Engineer: What surface does this antibody Fv cover on its target, the Patescibacteria tRNA threonylcarbamoyltransferase subunit TsaB?

Target sequence: MNTILFIDTTSNEIIKVGLIINGEEHSVEQNLDKKKAQALLPLIEKILKEKKLKLQDISGIQVNPGPGSFTGIRVGLTIANTLAFLLKVPLNGKPVGEMIDPIY

Starting Fv: VH: EVQLVESGGGLVQPGRSLRLSCTASGFTFSEAVMSWVRQAPGKGLEWVAEILPKELFSHTEYAESVKGRFTISRDDSKSIVYLQMNSLRTEDTALYYCTRVHVFQLEGTSKMGRAMDVWGKGTTVTVSS VL: DIQMTQSPSSVSASVGDRVTITCRASQSVGYLLNWYQQKPGKAPKLLIYAASRLQSGVPSRFSGSGSGTDFTLTISSLQPEDFASYFCQQPSTFPVTFGGGTKVEME

The two are predicted to dock like this:
Amino acid sequence: MNTILFIDTTSNEIIKVGLIINGEEHSVEQNLDKKKAQALLPLIEKILKEKKLKLQDISGIQVNPGPGSFTGIRVGLTIANTLAFLLKVPLNGKPVGEMIDPIY
Amino acid sequence: EVQLVESGGGLVQPGRSLRLSCTASGFTFSEAVMSWVRQAPGKGLEWVAEILPKELFSHTEYAESVKGRFTISRDDSKSIVYLQMNSLRTEDTALYYCTRVHVFQLEGTSKMGRAMDVWGKGTTVTVSS
Amino acid sequence: DIQMTQSPSSVSASVGDRVTITCRASQSVGYLLNWYQQKPGKAPKLLIYAASRLQSGVPSRFSGSGSGTDFTLTISSLQPEDFASYFCQQPSTFPVTFGGGTKVEME
Repeated sequence: MNTILFIDTTSNEIIKVGLIINGEEHSVEQNLDKKKAQALLPLIEKILKEKKLKLQDISGIQVNPGPGSFTGIRVGLTIANTLAFLLKVPLNGKPVGEMIDPIY
Repeated sequence: EVQLVESGGGLVQPGRSLRLSCTASGFTFSEAVMSWVRQAPGKGLEWVAEILPKELFSHTEYAESVKGRFTISRDDSKSIVYLQMNSLRTEDTALYYCTRVHVFQLEGTSKMGRAMDVWGKGTTVTVSS
Repeated sequence: DIQMTQSPSSVSASVGDRVTITCRASQSVGYLLNWYQQKPGKAPKLLIYAASRLQSGVPSRFSGSGSGTDFTLTISSLQPEDFASYFCQQPSTFPVTFGGGTKVEME
């Protein structure tokens, strides 16, 4: 089973988190408030639980580096870079440990 | 002043259970990645298990040799990481080290690193008939 | 799993010698390679991380190099306190794996 977690925080209005499971996309969105970083991890937990998956089932992460919201992009990249490294999975196809830089 | 102190080791018979504790001090435990590494007498180092901070759902990873028998857990209010060891085998005989795994961005780069930068003195587990 | 192979398994050397230890990964680990020192009866101590970066408090006679699959730890001028075992570790893939160790002992 190939499961890709994707994260898109480039919008000023919403946070989008999803899973690509065997090529099929499943996503959730949440309207942004002042606590963007606090919202992203709970959304990731939510979609994993909905699909009865755990972090260990993720085989890769994709993150939208931009362009878009300056603050949103930094939050999403910080979480994506850290999570991919801790889970030891590729981020946007890059080798483990190599970070994705923002596009502003 | 950063310290990790393991306890709970001992002599047990095969098939029995034992719980190790590691008490941490001198750093923000709730944000730390913690790990167990063991070393059989006269042998090298073997990674056993790892647990992520609560904010990352206390996600755990295990060596294949212990999967299903050992459980790593944490109590952030007490700054303790545990290793519950069930169905012990003679090959589990080792000195068990608690470690902190430090995760960081490499200065001047867009690269991340991680290393076991703090080790306890270890607690001995002997599994013998 | 990524197998980490160290050579030599032991080195006999004298104080002042240049000592070189190698570590080979069965698959590329990029720059993600750590070195630990372990003296008899003591816990391991981090020496080098990210292949070549010296941990705080580690003497400059220690250096690391390499990337991909081939890595080297060098002690430029061996001191009495350097007689110990040295372990490489890859932290890039689960399971986290260590090399088998290299014992540096007095000739």

Analyst: It covers a patch of helices and adjoining loops, with both nonpolar and charged side chains. All structures and binding effects here are computed, not measured. HC and LC mark the binder's heavy and light chains, each numbered sequentially.

Engineer: How does the first round fare, with HC E55D, HC K111S and LC T93I?

Analyst: Predicted affinity decreases. The changes shorten an acid in CDR-H2, remove a charge in CDR-H3 and remove a hydroxyl in CDR-L3. Neither the start nor this variant has a reliable placement on the target, so contacts cannot explain the result.

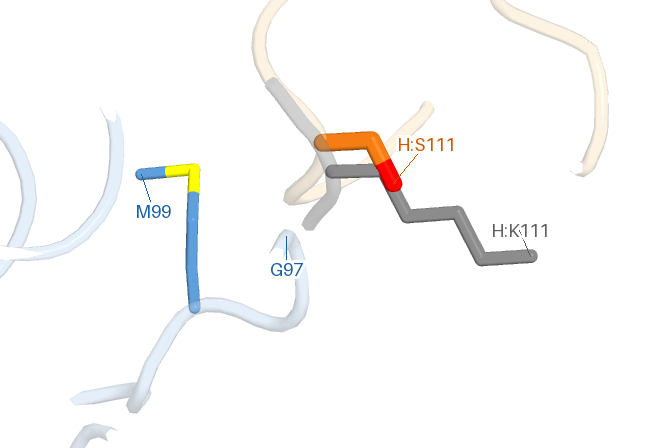
HC K111S is shown near target G97 and M99, with the old side chain gray, the new one orange and target residues blue. Each close-up shows one of several predicted models, with close polar atoms joined by dashes; the text goes by what most predictions agree on, which may be fewer bonds.

Engineer: What about HC Q105L, HC S110L and LC F94I?

Analyst: That variant is less likely to bind, by the model. Two polar CDR-H3 residues become greasy and CDR-L3 loses a ring, while the binding arrangement stays uncertain.

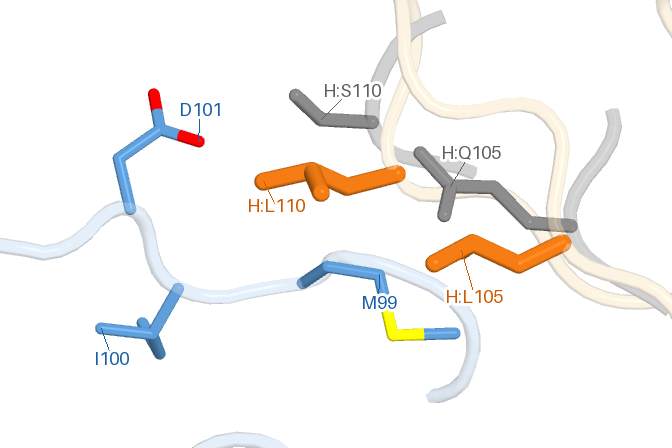
HC S110L and Q105L appear with target M99, I100 and D101.

Engineer: And HC F57L, HC H59R and LC Y31T?

Analyst: A predicted loss against the start. CDR-H2 and CDR-L1 give up aromatic rings and a positive charge is added, but there are no dependable contacts to interpret.

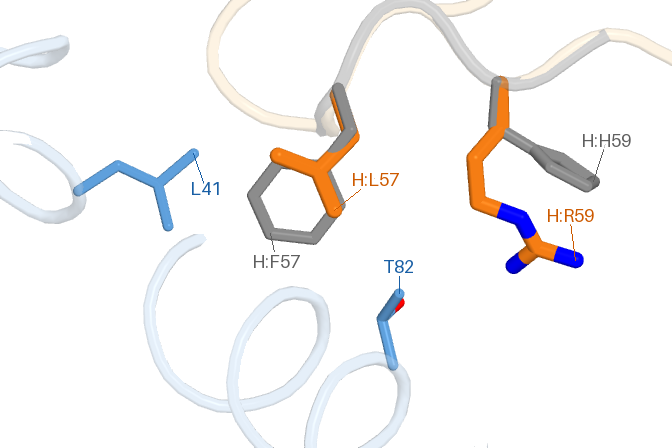
HC H59R and F57L appear near target L41 and T82, with the old binder laid onto the new pose.

Engineer: What do HC V103I, M112Y and G113I do?

Analyst: Together they are predicted to destabilize the complex. All add bulk to CDR-H3, and the Fv still finds no clear position.

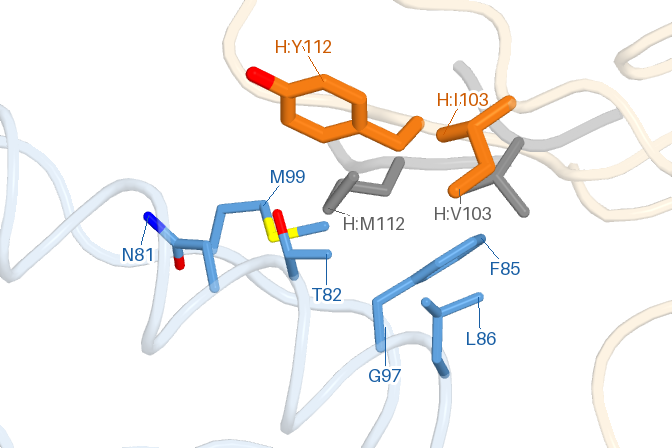
HC M112Y and V103I are shown with target residues including F85, L86 and M99.

Engineer: How about LC S92Y alone?

Analyst: Predicted affinity falls. A small CDR-L3 side chain becomes a large aromatic one, in a complex too uncertain to show why that hurts.

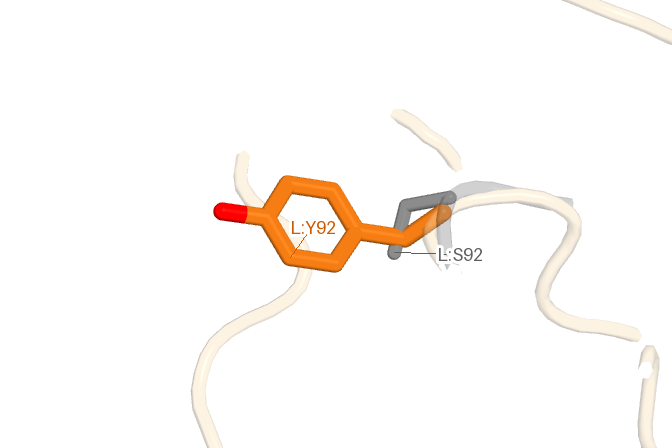
LC S92Y is shown with the old binder laid onto the new pose and no target residue close enough to draw.

Engineer: And HC L56W, H59L and M112S?

Analyst: The set gives a predicted loss. It reshapes CDR-H2 and trims CDR-H3 without settling the placement, and no single change can be blamed.

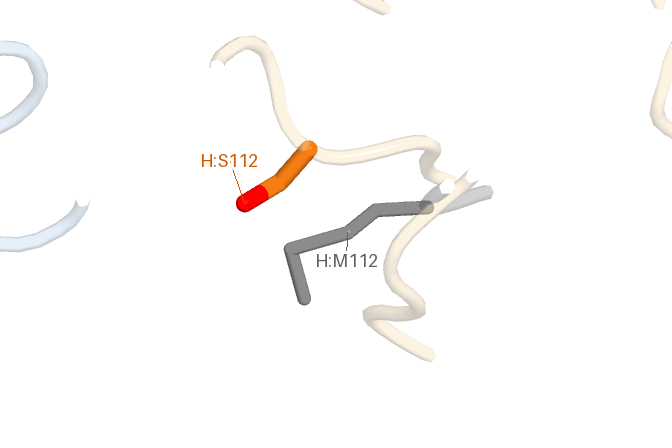
HC M112S is shown with the old binder laid onto the new pose and no target residue in drawing range.

Engineer: What happens with LC F94H?

Analyst: Binding is less likely, by the model, so the start remains the running best. This CDR-L3 ring becomes smaller and more polar, though its contacts are unresolved.

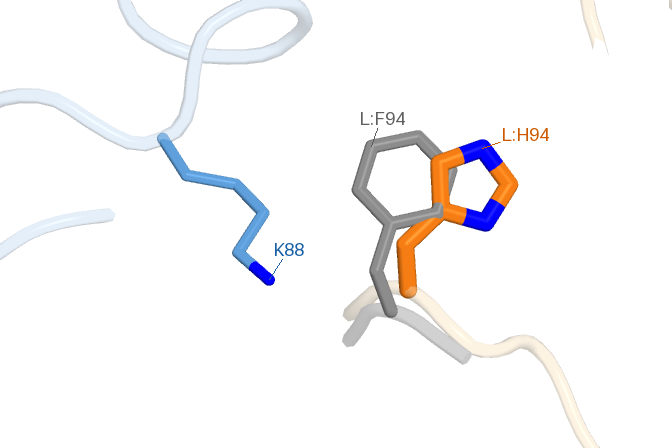
LC F94H appears beside target K88, with the old binder laid onto the new pose.

Engineer: What happens with HC L56F?

Analyst: Predicted affinity increases greatly, and this becomes the running best. With leucine the placement was uncertain; now the CDR-H2 phenylalanine nestles against target L41, T82, L83 and L86. Its broad, flat ring plausibly fills this mostly nonpolar helical patch better. Tryptophan may be too large, but it came with other changes, so that remains open.

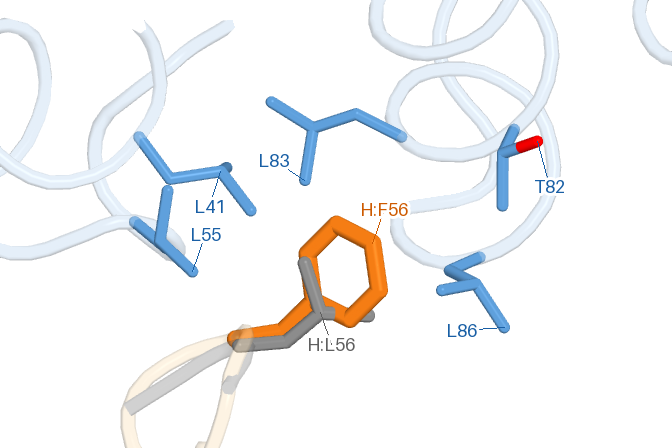
HC L56F is shown among target L41, L55, T82, L83 and L86.

Engineer: With HC F56 carried forward, what does LC L32V do?

Analyst: It brings a large predicted loss. The CDR-L1 leucine lies against target F85 and V96, and with valine the Fv no longer has a defined position. Valine is also nonpolar, so reach or shape probably matters here.

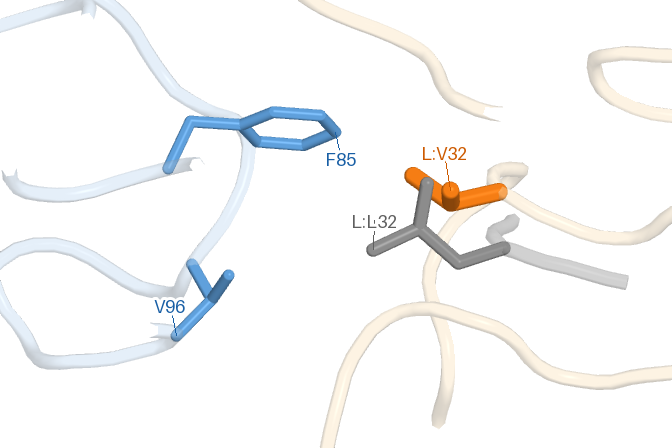
LC L32V appears with target F85 and V96.

Engineer: How does LC S92Y fare on this background?

Analyst: It is predicted to destabilize the complex severely. Serine only grazes target K88 and V96, and tyrosine leaves the placement in doubt. With predicted losses on both backgrounds, this spot may lack room for a large ring.

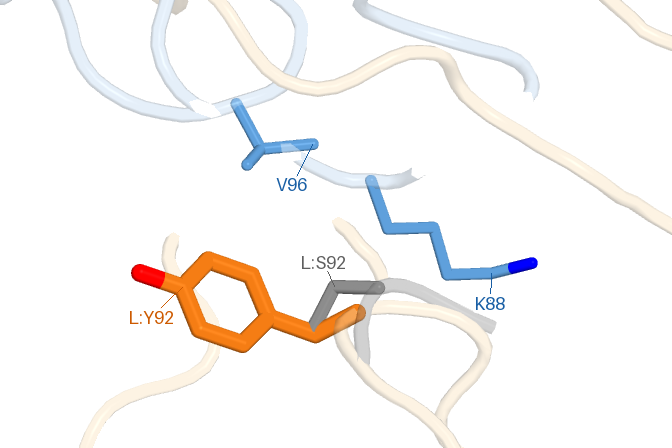
LC S92Y appears near target K88 and V96, with the variant laid onto the earlier pose.

Engineer: And its neighbor, LC T93A?

Analyst: Predicted affinity is essentially unchanged, and the change is not kept. Either side chain only brushes target K88, which suggests threonine contributes little. The LC P91 backbone gains a hydrogen bond to that lysine, without evident benefit.

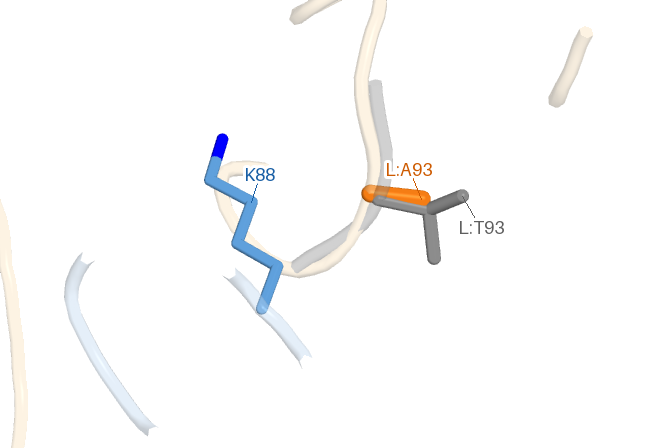
LC T93A is shown beside target K88.

Engineer: What about HC F57I, HC S110G and LC T93S?

Analyst: That variant is much less likely to bind, by the model, and cannot be placed reliably. In the running best, HC F57 rests against target L41, E45 and L55. HC S110 hydrogen-bonds to target D101 and pairs backbone to backbone with target M99, while LC T93 makes little contact. Losing the ring, or trading the serine for flexible glycine, could each be costly; this round cannot separate them.

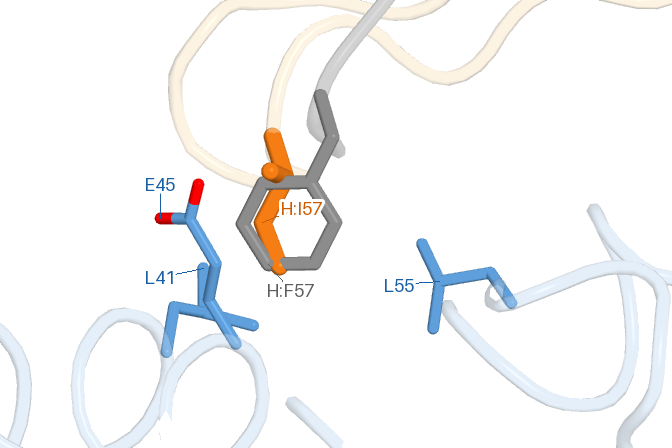
HC F57I appears with target L41, E45 and L55.

Engineer: How does LC F94R do?

Analyst: Predicted affinity decreases sharply. Phenylalanine lies along target K88, whereas arginine leaves no dependable arrangement. Lysine's hydrocarbon stem suits a nonpolar ring, and its charge could repel arginine. Since histidine also gave a predicted loss, nonpolar contact may matter as well as charge.

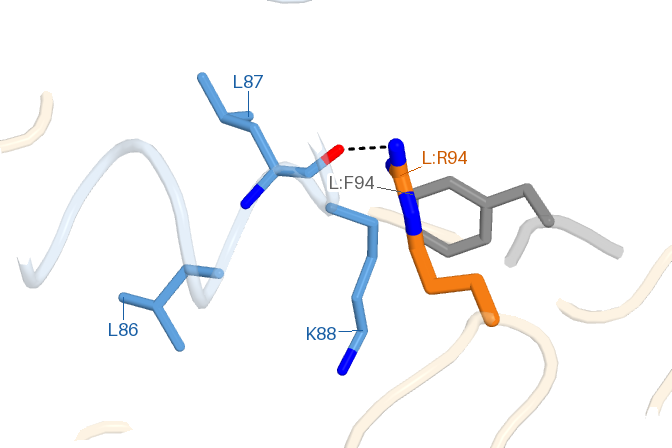
LC F94R is shown with target L86, L87 and K88.

Engineer: And HC M112Q?

Analyst: A large predicted loss. This CDR-H3 methionine contacts target N81, F85 and M99, and its backbone hydrogen-bonds to that of target G97. With glutamine, the placement becomes uncertain. The two are similar in length, so a polar amide probably suits this partly greasy site poorly.

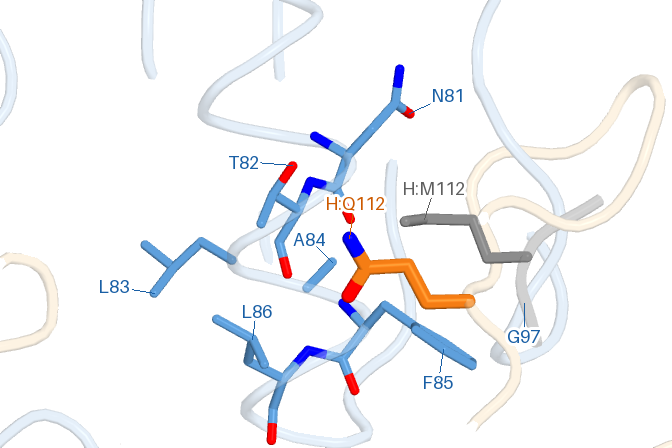
HC M112Q appears near target residues including N81, F85 and G97, with the variant laid onto the earlier pose.

Engineer: What comes of HC K111L, HC M112V and LC F94Q?

Analyst: They are predicted to destabilize the complex greatly. HC K111 lies against target E98, and the other two hold the contacts just described; none can be traced in the variant. Valine may be too short and glutamine too polar, consistent with the single changes at those positions, but their shares are unknown.

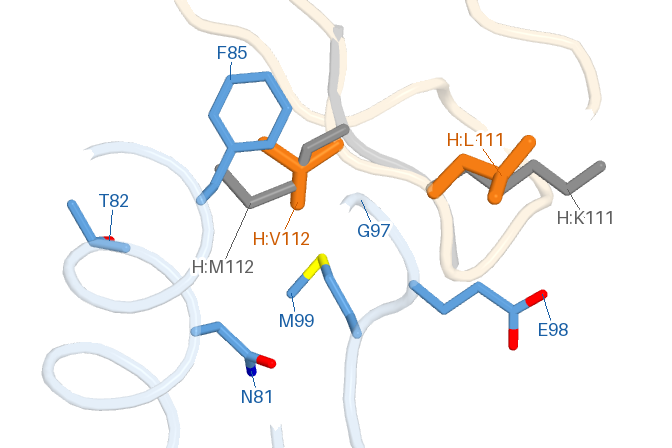
HC M112V and K111L are shown with target residues including F85, E98 and M99.

Engineer: What about HC G113A?

Analyst: The design is far more likely to bind, by the model, and becomes the running best. Glycine and alanine both just skim target F85, so direct contact does not explain it. Elsewhere, HC V103 gains contact with target L86, and the LC P91 backbone hydrogen-bonds to target K88. Meanwhile HC K111 leaves target E98, and HC R114 stops packing against target K88. Alanine restricts backbone motion and may steady CDR-H3. The bulkier isoleucine was tried here only with other changes, in a round with a predicted loss.

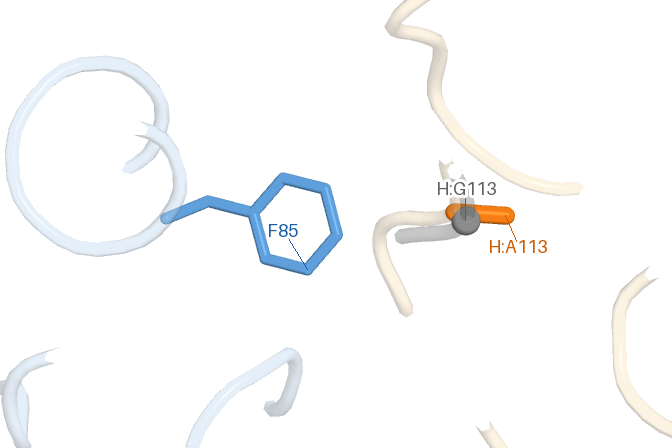
HC G113A is shown beside target F85.

Engineer: Keeping HC A113, what do HC Q105V, HC R114A and LC T93A do?

Analyst: They give a predicted gain, and all are kept. HC R114 puts a positive charge near target K88; alanine removes it while still touching target F85, which may relieve repulsion. HC V105 has less contact with target M99 than glutamine had, and LC A93 still only brushes target K88. HC H59 gains contact with target L87 and HC S110 with target M99, while HC V103 loses target L86 and HC M112 stops packing against target G97. LC T93A alone was neutral earlier, but neither HC change is isolated, so the credit belongs to the set.

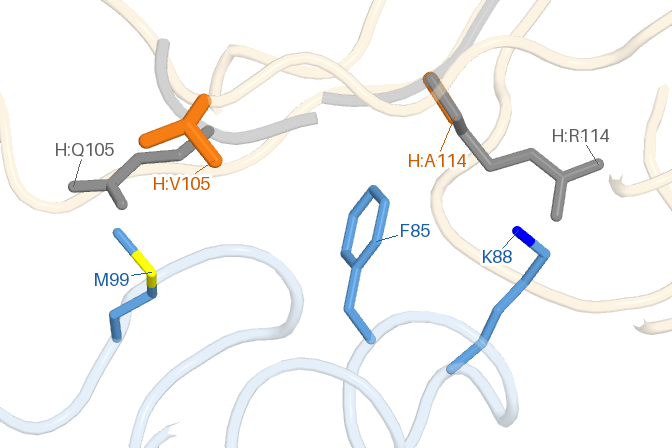
HC R114A and Q105V appear with target F85, K88 and M99.

Engineer: Which design ranks highest overall?

Analyst: The one carrying HC L56F, Q105V, G113A and R114A with LC T93A. It is a large predicted gain over the start, with a confidently modelled interface.

Its sequence: VH: EVQLVESGGGLVQPGRSLRLSCTASGFTFSEAVMSWVRQAPGKGLEWVAEILPKEFFSHTEYAESVKGRFTISRDDSKSIVYLQMNSLRTEDTALYYCTRVHVFVLEGTSKMAAAMDVWGKGTTVTVSS VL: DIQMTQSPSSVSASVGDRVTITCRASQSVGYLLNWYQQKPGKAPKLLIYAASRLQSGVPSRFSGSGSGTDFTLTISSLQPEDFASYFCQQPSAFPVTFGGGTKVEME

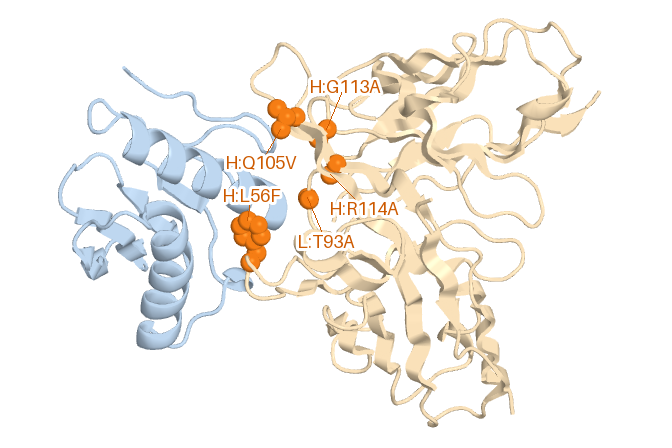
The whole final complex shows the target in pale blue and the binder in pale orange, with side chains that differ from the start as orange spheres.

Engineer: So what does this target want from a binder?

Analyst: The predictions favor well-fitted nonpolar side chains on its helices. Phenylalanine at HC 56 covers target L41, T82, L83 and L86, flanked by HC L52, F57 and H59. Around target F85, they favor long, nonpolar methionine at HC 112 and leucine at LC 32, and beside target L87 and K88, phenylalanine at LC 94.

The target's loops take hydrogen bonds: from HC S110 to target M99 and D101, from the HC M112 backbone and LC Y31 to target G97, and between the LC P91 backbone and target K88. Alanine is favored over glycine at HC 113, while LC 93 accepts threonine or alanine.

The predictions argue against shortening LC L32, putting a large ring at LC 92, making HC 112 or LC 94 polar and, more tentatively, placing positive charge near target K88.